# Side-chain replacements in a minibinder against an Imperialibacter response regulator

The target is a two-component response regulator of unclassified family from Imperialibacter, or possibly one domain of it.

Target sequence: MIQETEDQPYLLLADDSEEDADLTARVLRGGKLIEHVVHFYDGAQLLDYVFSSSFRAHPLLLLLDLDMPKTHGLEVLRKMKGDGDKKHIPVVVMSGCSDEGVIKQTYELGVNGFVRKHTQFEKFKEEILHVGEFWLKTNYYPGFWNSRQV

Starting minibinder, 83 residues: SRMVDAILRVLRLYLRKNVTLEQEQIVVKIVYDVAEKYKNLTPEQAMASIKAELTKGLDENGFPQKTKDKVIMIVFFVHDDES

In silico complex, binder last:
Amino acid sequence: MIQETEDQPYLLLADDSEEDADLTARVLRGGKLIEHVVHFYDGAQLLDYVFSSSFRAHPLLLLLDLDMPKTHGLEVLRKMKGDGDKKHIPVVVMSGCSDEGVIKQTYELGVNGFVRKHTQFEKFKEEILHVGEFWLKTNYYPGFWNSRQV
Amino acid sequence: SRMVDAILRVLRLYLRKNVTLEQEQIVVKIVYDVAEKYKNLTPEQAMASIKAELTKGLDENGFPQKTKDKVIMIVFFVHDDES
């Protein structure tokens, strides 16, 4: 088993929108919540990484854009939460659509949170800061020390 | 300016996947012109005017609401971040 034990804390971001990923990283870095954001714009590539032998220590959080092809986003969630080890990684879904059926489906798959992508920059920034403050600063993660968050 | 350059860089990430090259040049010119016009005002002083002028310019060129929302969000977000 290959496991990296002395790596920097990081966040995984799955979002096919390169501009939204850039904006999200700016919020998180500007809020001093996390420096290292690892971005995948393809859910299949994210899964290949997470389930590969090159997978590093657990990220503090996966921010998952459900607005990627829907089957890829829900498939990512299902594979993450269906795995005995990877299910411990918090997954927060971000979506521009808040359809009740989609929200219910993500909770049935074991999502840790569902937040809305806003079109207004202040609300977008506010939501990312709220998610980041809780999961990156307040939350205790199995096998993780708060002093390693920065 | 550095702020205008940062805005345009992020804006092109969106545009290259969502509009034609000709449309991209139109949006970039609209954003550049509005940013130059209001470069000496604070975001609070100019926010409503910037939004109104971006909306008008994009409407006059037939861009859909989705594009207008994204352009406005990028401009204000990057402006706030780079301030």

The site on the target combines a largely helical stretch, running from acidic E18, E19 and D20 to L23, R26 and V27, with a second stretch carrying T119, F121, F124 and K125. The starting binder meets it with helices 1 and 4. All structures and outcomes here are computed predictions about the interface, and none has been measured.

1. F77Y worsens the binder's predicted binding. F77, on helix 4, lies against target L23, V27, F121, F124 and K125, whereas the tyrosine variant cannot be placed on the target with confidence. The added hydroxyl may be unwelcome in such a greasy patch, through either its polarity or its bulk. The starting design stays.

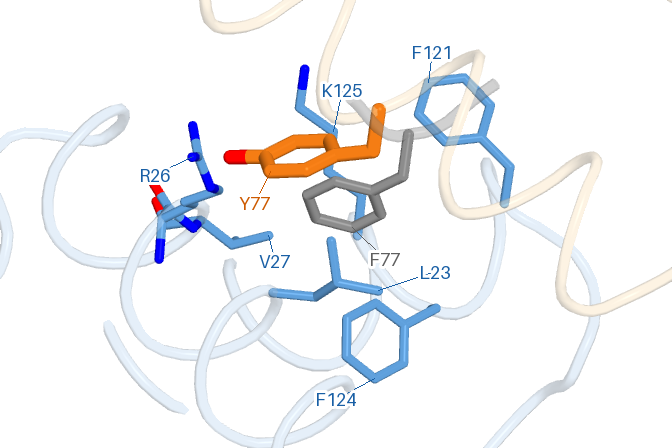
F77Y near target L23, V27, F121 and F124, with the old side chain in gray, the new one in orange and target residues in blue. These views use one predicted model apiece and draw its polar contacts as dashes; the text counts only contacts that most of the models share.

2. With M73L, the binder is expected to bind the target far less readily. M73 reaches from helix 4 to target T119, F121 and F124, and with leucine no reliable binding mode emerges. In this design, a branched side chain may be unable to follow the path of the flexible methionine. The replacement is dropped.

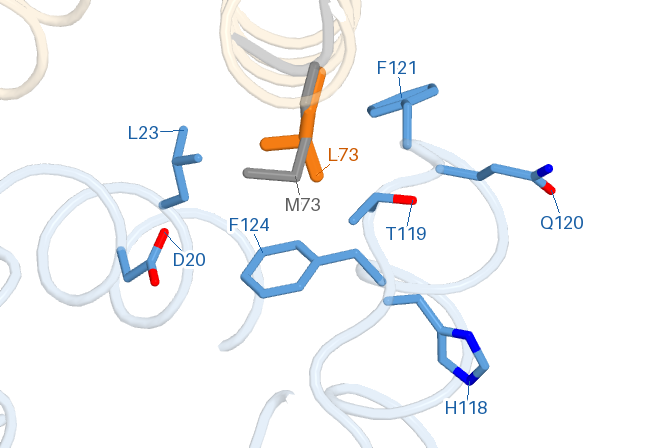
M73L among target L23, T119, F121 and F124.

3. With M47D introduced, modelled affinity holds about steady. M47, on helix 3, only grazes target F121, and the aspartate makes no lasting contact. Binder D81 also stops packing against target R26. Position 47 seems peripheral in this design, and methionine is retained.

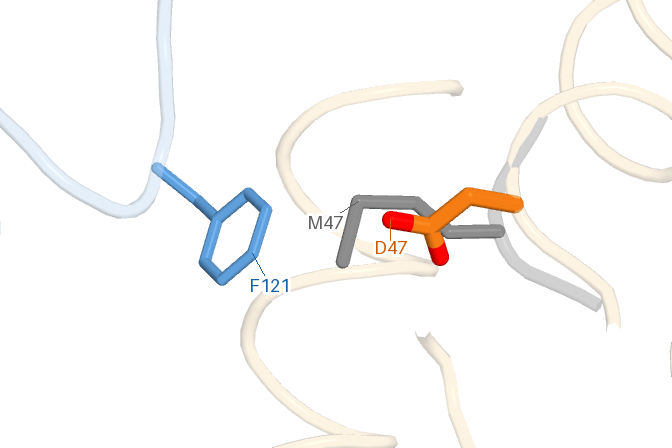
M47D beside target F121.

4. The replacement F76I tightens the binder's predicted grip. Both side chains rest on target F121 from helix 4, while neighboring binder F77 loses its contact with target K125. The contacts do not explain the gain, though a smaller aliphatic group may fit more comfortably against the F121 ring. This becomes the best design so far.

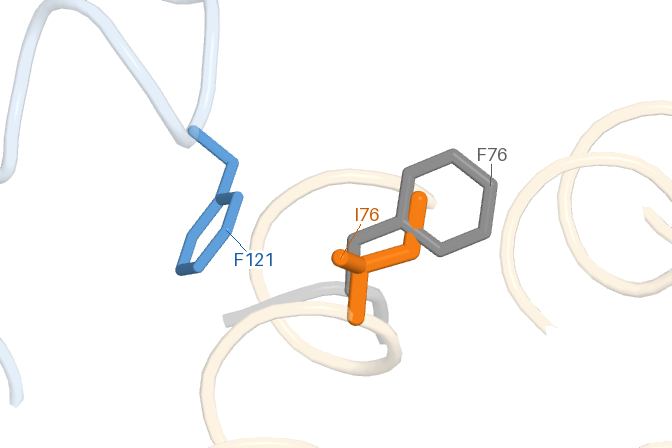
F76I beside target F121.

5. Computed affinity following K17L, I76L and D80P turns out far lower. Binder K17, on helix 1, had hydrogen-bonded to the backbone of target D16 and paired with E18. Binder I76 and D80 had leaned on target F121, with D80 also bridging to K125. The variant has no dependable placement. Removing those charges and putting proline into helix 4 could each hurt, but the effects cannot be separated, and none of the replacements is kept.

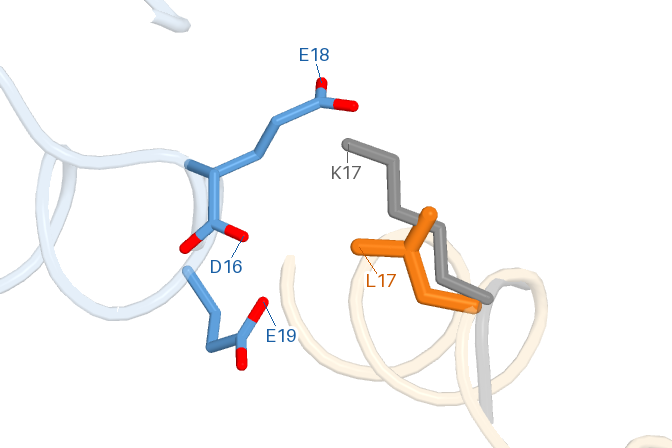
K17L near target D16, E18 and E19, with the variant laid onto the earlier design's pose.

6. The K17H variant's modelled grip is about as tight as that of the best design so far. Lysine's hydrogen bond to the target D16 backbone and its salt bridge with E18 give way to a glancing contact between histidine and E18. Those polar bonds seem dispensable here, perhaps because water competes for them. Lysine stays.

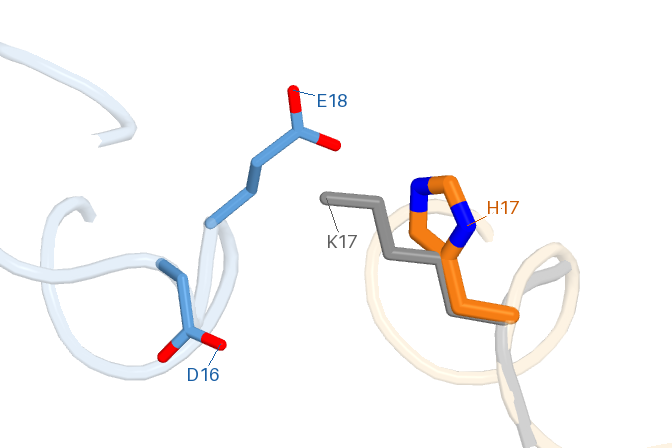
K17H beside target D16 and E18.

7. Together, P43L, M73L and I76L improve predicted binding. On helix 3, P43 had no consistent contact, whereas L43 reaches target F121. Binder L73 keeps methionine's partners, target T119, F121 and F124, and L76 stays on F121. Elsewhere, binder K51 gains a salt bridge with target E122, and binder D69 and F77 settle against target T119 and K125, respectively. M73L was very damaging alone, so its effect apparently depends on its neighbors. The leucines may enclose F121 well as a group, but no single one can take the credit. All three are carried forward.

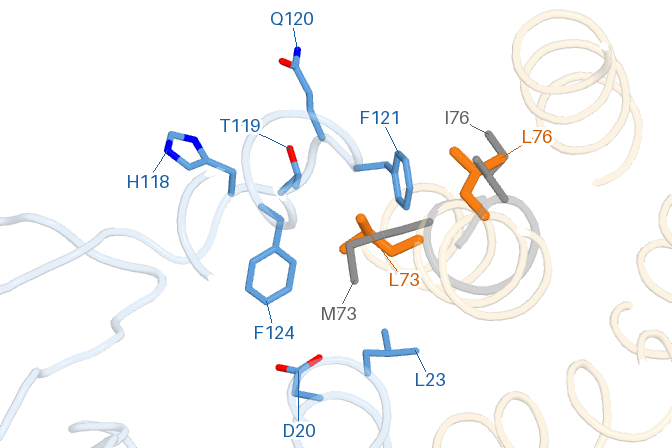
M73L and I76L with target L23, T119, F121 and F124.

8. Carrying D81Q, the binder is predicted to bind far less readily. D81, on helix 4, both packs against target R26 and forms a salt bridge with it. Glutamine preserves the packing but has no charge, which suggests that the ion pair is what matters. Aspartate is retained.

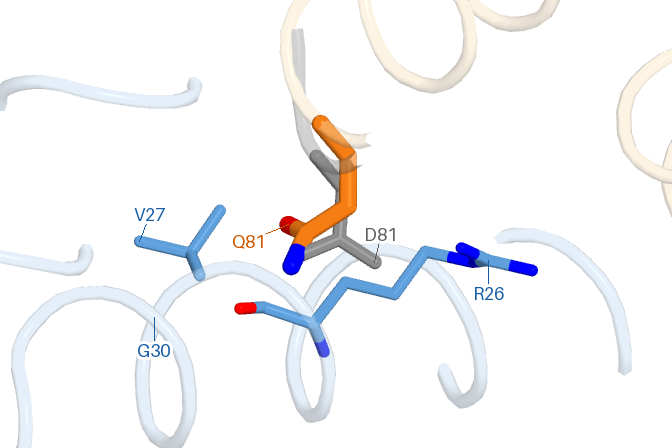
D81Q near target R26, V27 and G30.

9. With K17I in place, computed affinity falls. In the best design so far, K17 hydrogen-bonds to the backbone of target D16, while isoleucine finds no stable partner. Histidine gave up that bond without a clear penalty, so the trouble may be a hydrophobic, beta-branched residue on a helix facing acidic groups, although the surrounding design has also changed. The variant is set aside.

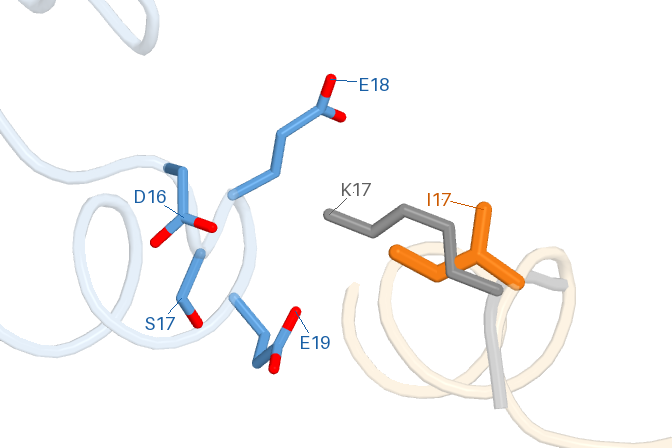
K17I alongside target D16, S17, E18 and E19.

10. Altering the binder by L73F leaves its predicted grip much as it was. The ring keeps target T119, F121 and F124 and adds L23 and Q120, while binder V10 picks up target L23 and binder L13 picks up target D22. In exchange, binder K51, D69 and V78 lose their respective interactions with target E122, T119 and R26. The gains and losses plausibly cancel, and leucine stays.

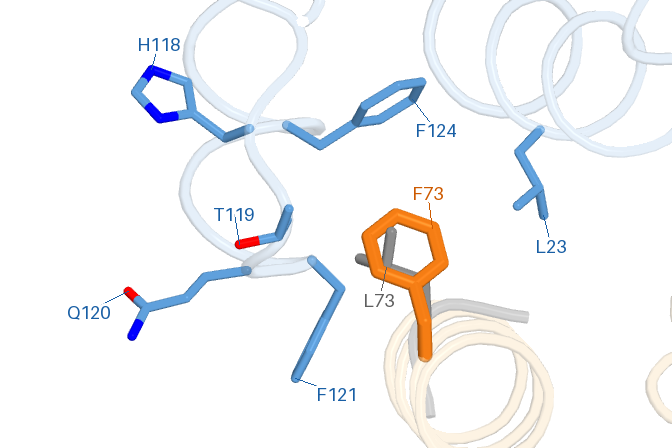
L73F among target L23, T119, Q120, F121 and F124.

11. Predicted affinity after F77V comes out far higher. Valine holds on to target L23, F121 and F124, gives up V27 and K125, and now touches R26. The phenyl ring may have been too large for helix 4 to seat well, which would also fit the poor result with tyrosine. This variant is now the best design so far.

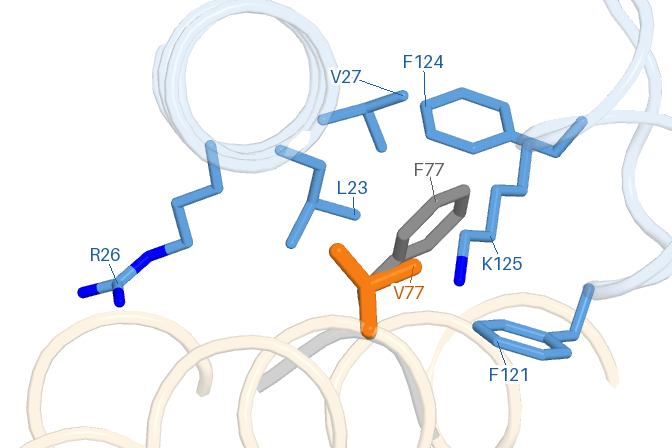
F77V with target L23, R26, V27, F121, F124 and K125.

12. The L13R variant's expected hold on the target is essentially unchanged. On helix 1, leucine's packing against target E18 and E19 is exchanged for a salt bridge from arginine to target D22, while binder K70 loses its bridge to target E19. Arginine suits this acidic surface, but the trade appears even, and it is not adopted.

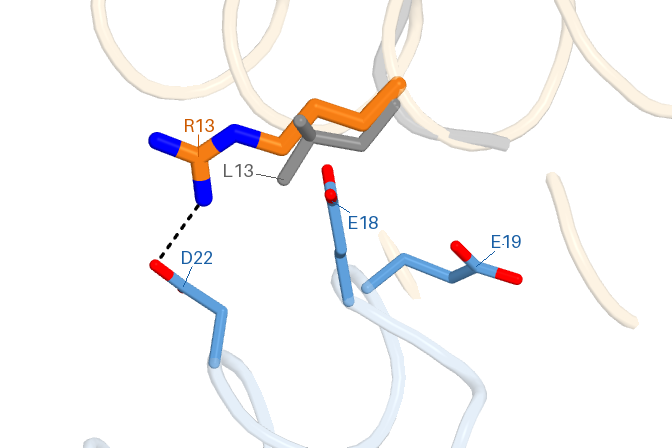
L13R near target E18, E19 and D22.

13. I74W makes modelled binding much worse. I74, on helix 4, rests on target E19, and tryptophan touches both E19 and L23. The bridge from binder K70 to target E19 disappears, but that also happened with L13R at no net cost. Crowding by the bulky indole is therefore the likelier cause. Isoleucine remains.

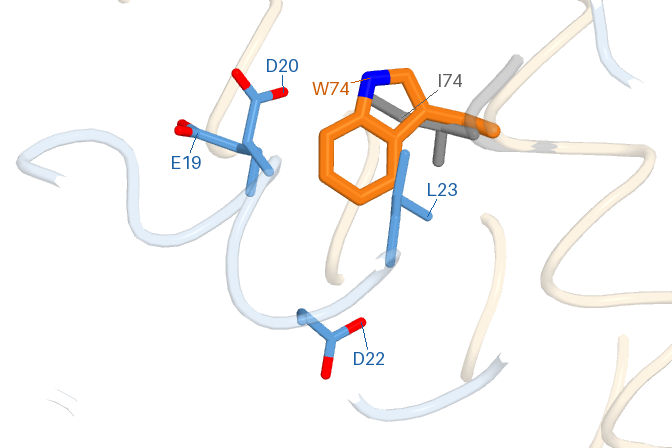
I74W with target E19, D20, D22 and L23.

14. With L13H, the binder is predicted to bind about as before. Histidine stays against target E18 and adds a hydrogen bond to it, but target E19 loses both leucine's packing and its salt bridge with binder K70. Position 13 again seems to accept a polar residue without profiting from it, and leucine is kept.

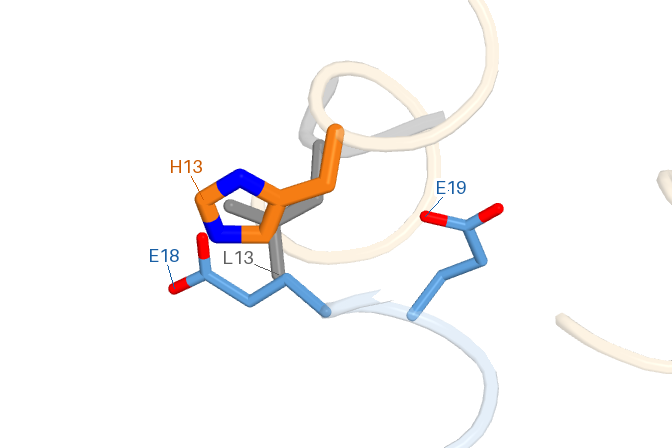
L13H beside target E18 and E19.

15. When A6Q is introduced, computed affinity stays roughly level. A6, on helix 1, scarcely reaches target R26, whereas the longer glutamine hydrogen-bonds to it. Such a bond may only repay the cost of ordering a flexible side chain and displacing water. The replacement is not carried forward.

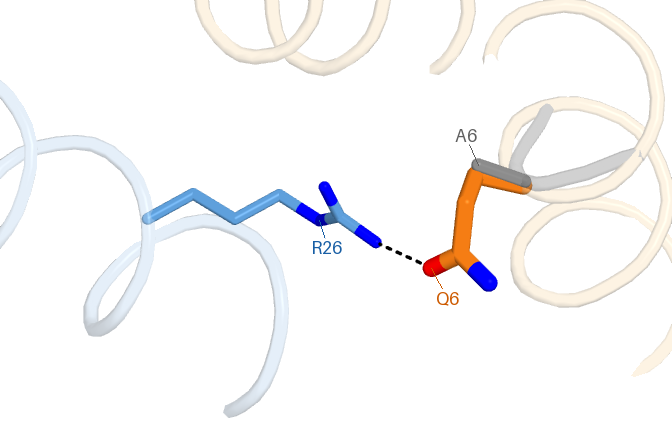
A6Q beside target R26.

16. The combination of R16S, L73P and D81N greatly loosens the predicted grip. Binder R16, on helix 1, had no persistent contact, but L73 lay against target L23, T119, F121 and F124, and D81 was paired with target R26. Where this variant sits is uncertain. Proline probably distorts helix 4, and asparagine removes the same charge as D81Q did, though the blame cannot be apportioned. The best design so far stands.

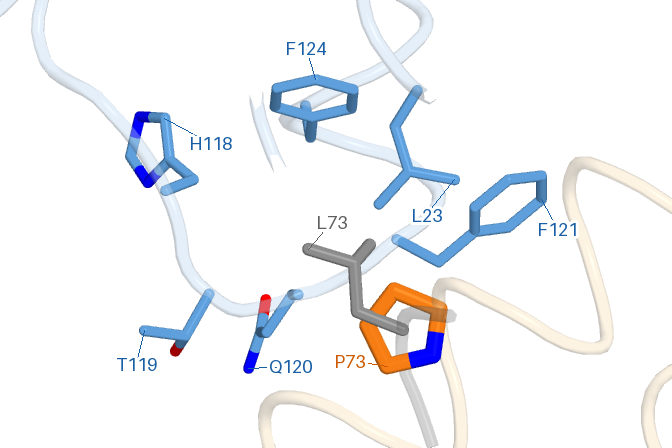
L73P among target L23, T119, F121 and F124.

17. Modelled affinity following Y14T, R16P and V77M proves far lower. On helix 1, T14 keeps tyrosine's contact with target E19 and adds a hydrogen bond, while position 16 has no regular partner before or after. Binder M77 retains target L23, F121 and F124 but trades R26 for V27. Binder L73 loses target T119, and binder K70 packs on target E19 as I74 ceases to. Proline in helix 1 and renewed bulk at 77 are both plausible causes, neither tested alone. The variant is dropped.

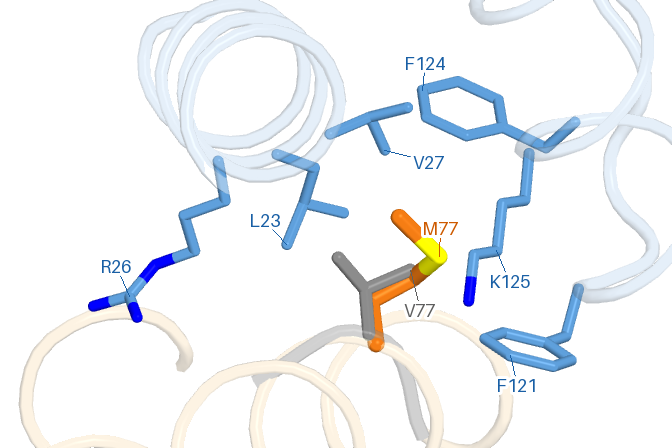
V77M with target L23, R26, V27, F121 and F124.

The best design overall is variant 11, which differs from the start by P43L, M73L, F76L and F77V. It is predicted to bind far better than the starting design, and its interface is modelled with confidence.

Final sequence: SRMVDAILRVLRLYLRKNVTLEQEQIVVKIVYDVAEKYKNLTLEQAMASIKAELTKGLDENGFPQKTKDKVILIVLVVHDDES

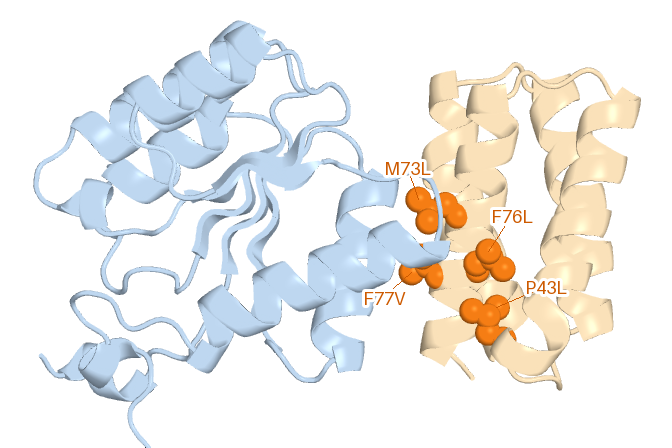
The whole final complex, with the target in pale blue, the binder in pale orange and the side chains that differ from the start as orange spheres.

Against this target, the predictions favor moderately sized aliphatic side chains over the patch formed by L23, F121 and F124. Binder helix 4 carries most of that contact, with a small valine at 77 and isoleucine or leucine in place of phenylalanine at 76. Leucine at 73 is favored in company with leucines at 43 and 76, and phenylalanine does about as well at 73 in that setting.

Around this patch they favor complementary charge, most clearly binder D81 against target R26. The final model also pairs binder K17 with target E18, K51 with E122, K70 with E19 and D20, D80 with K125, and E82 with R26, though most of these were never tested alone. Helix 1 tolerates the polar replacements tried at 6, 13 and 17, without predicted gain. The changes to avoid are aromatic bulk at 74 or 77, loss of the charge at 81, isoleucine at 17, leucine at 73 on its own and probably proline within helices 1 and 4, which appeared only alongside other replacements.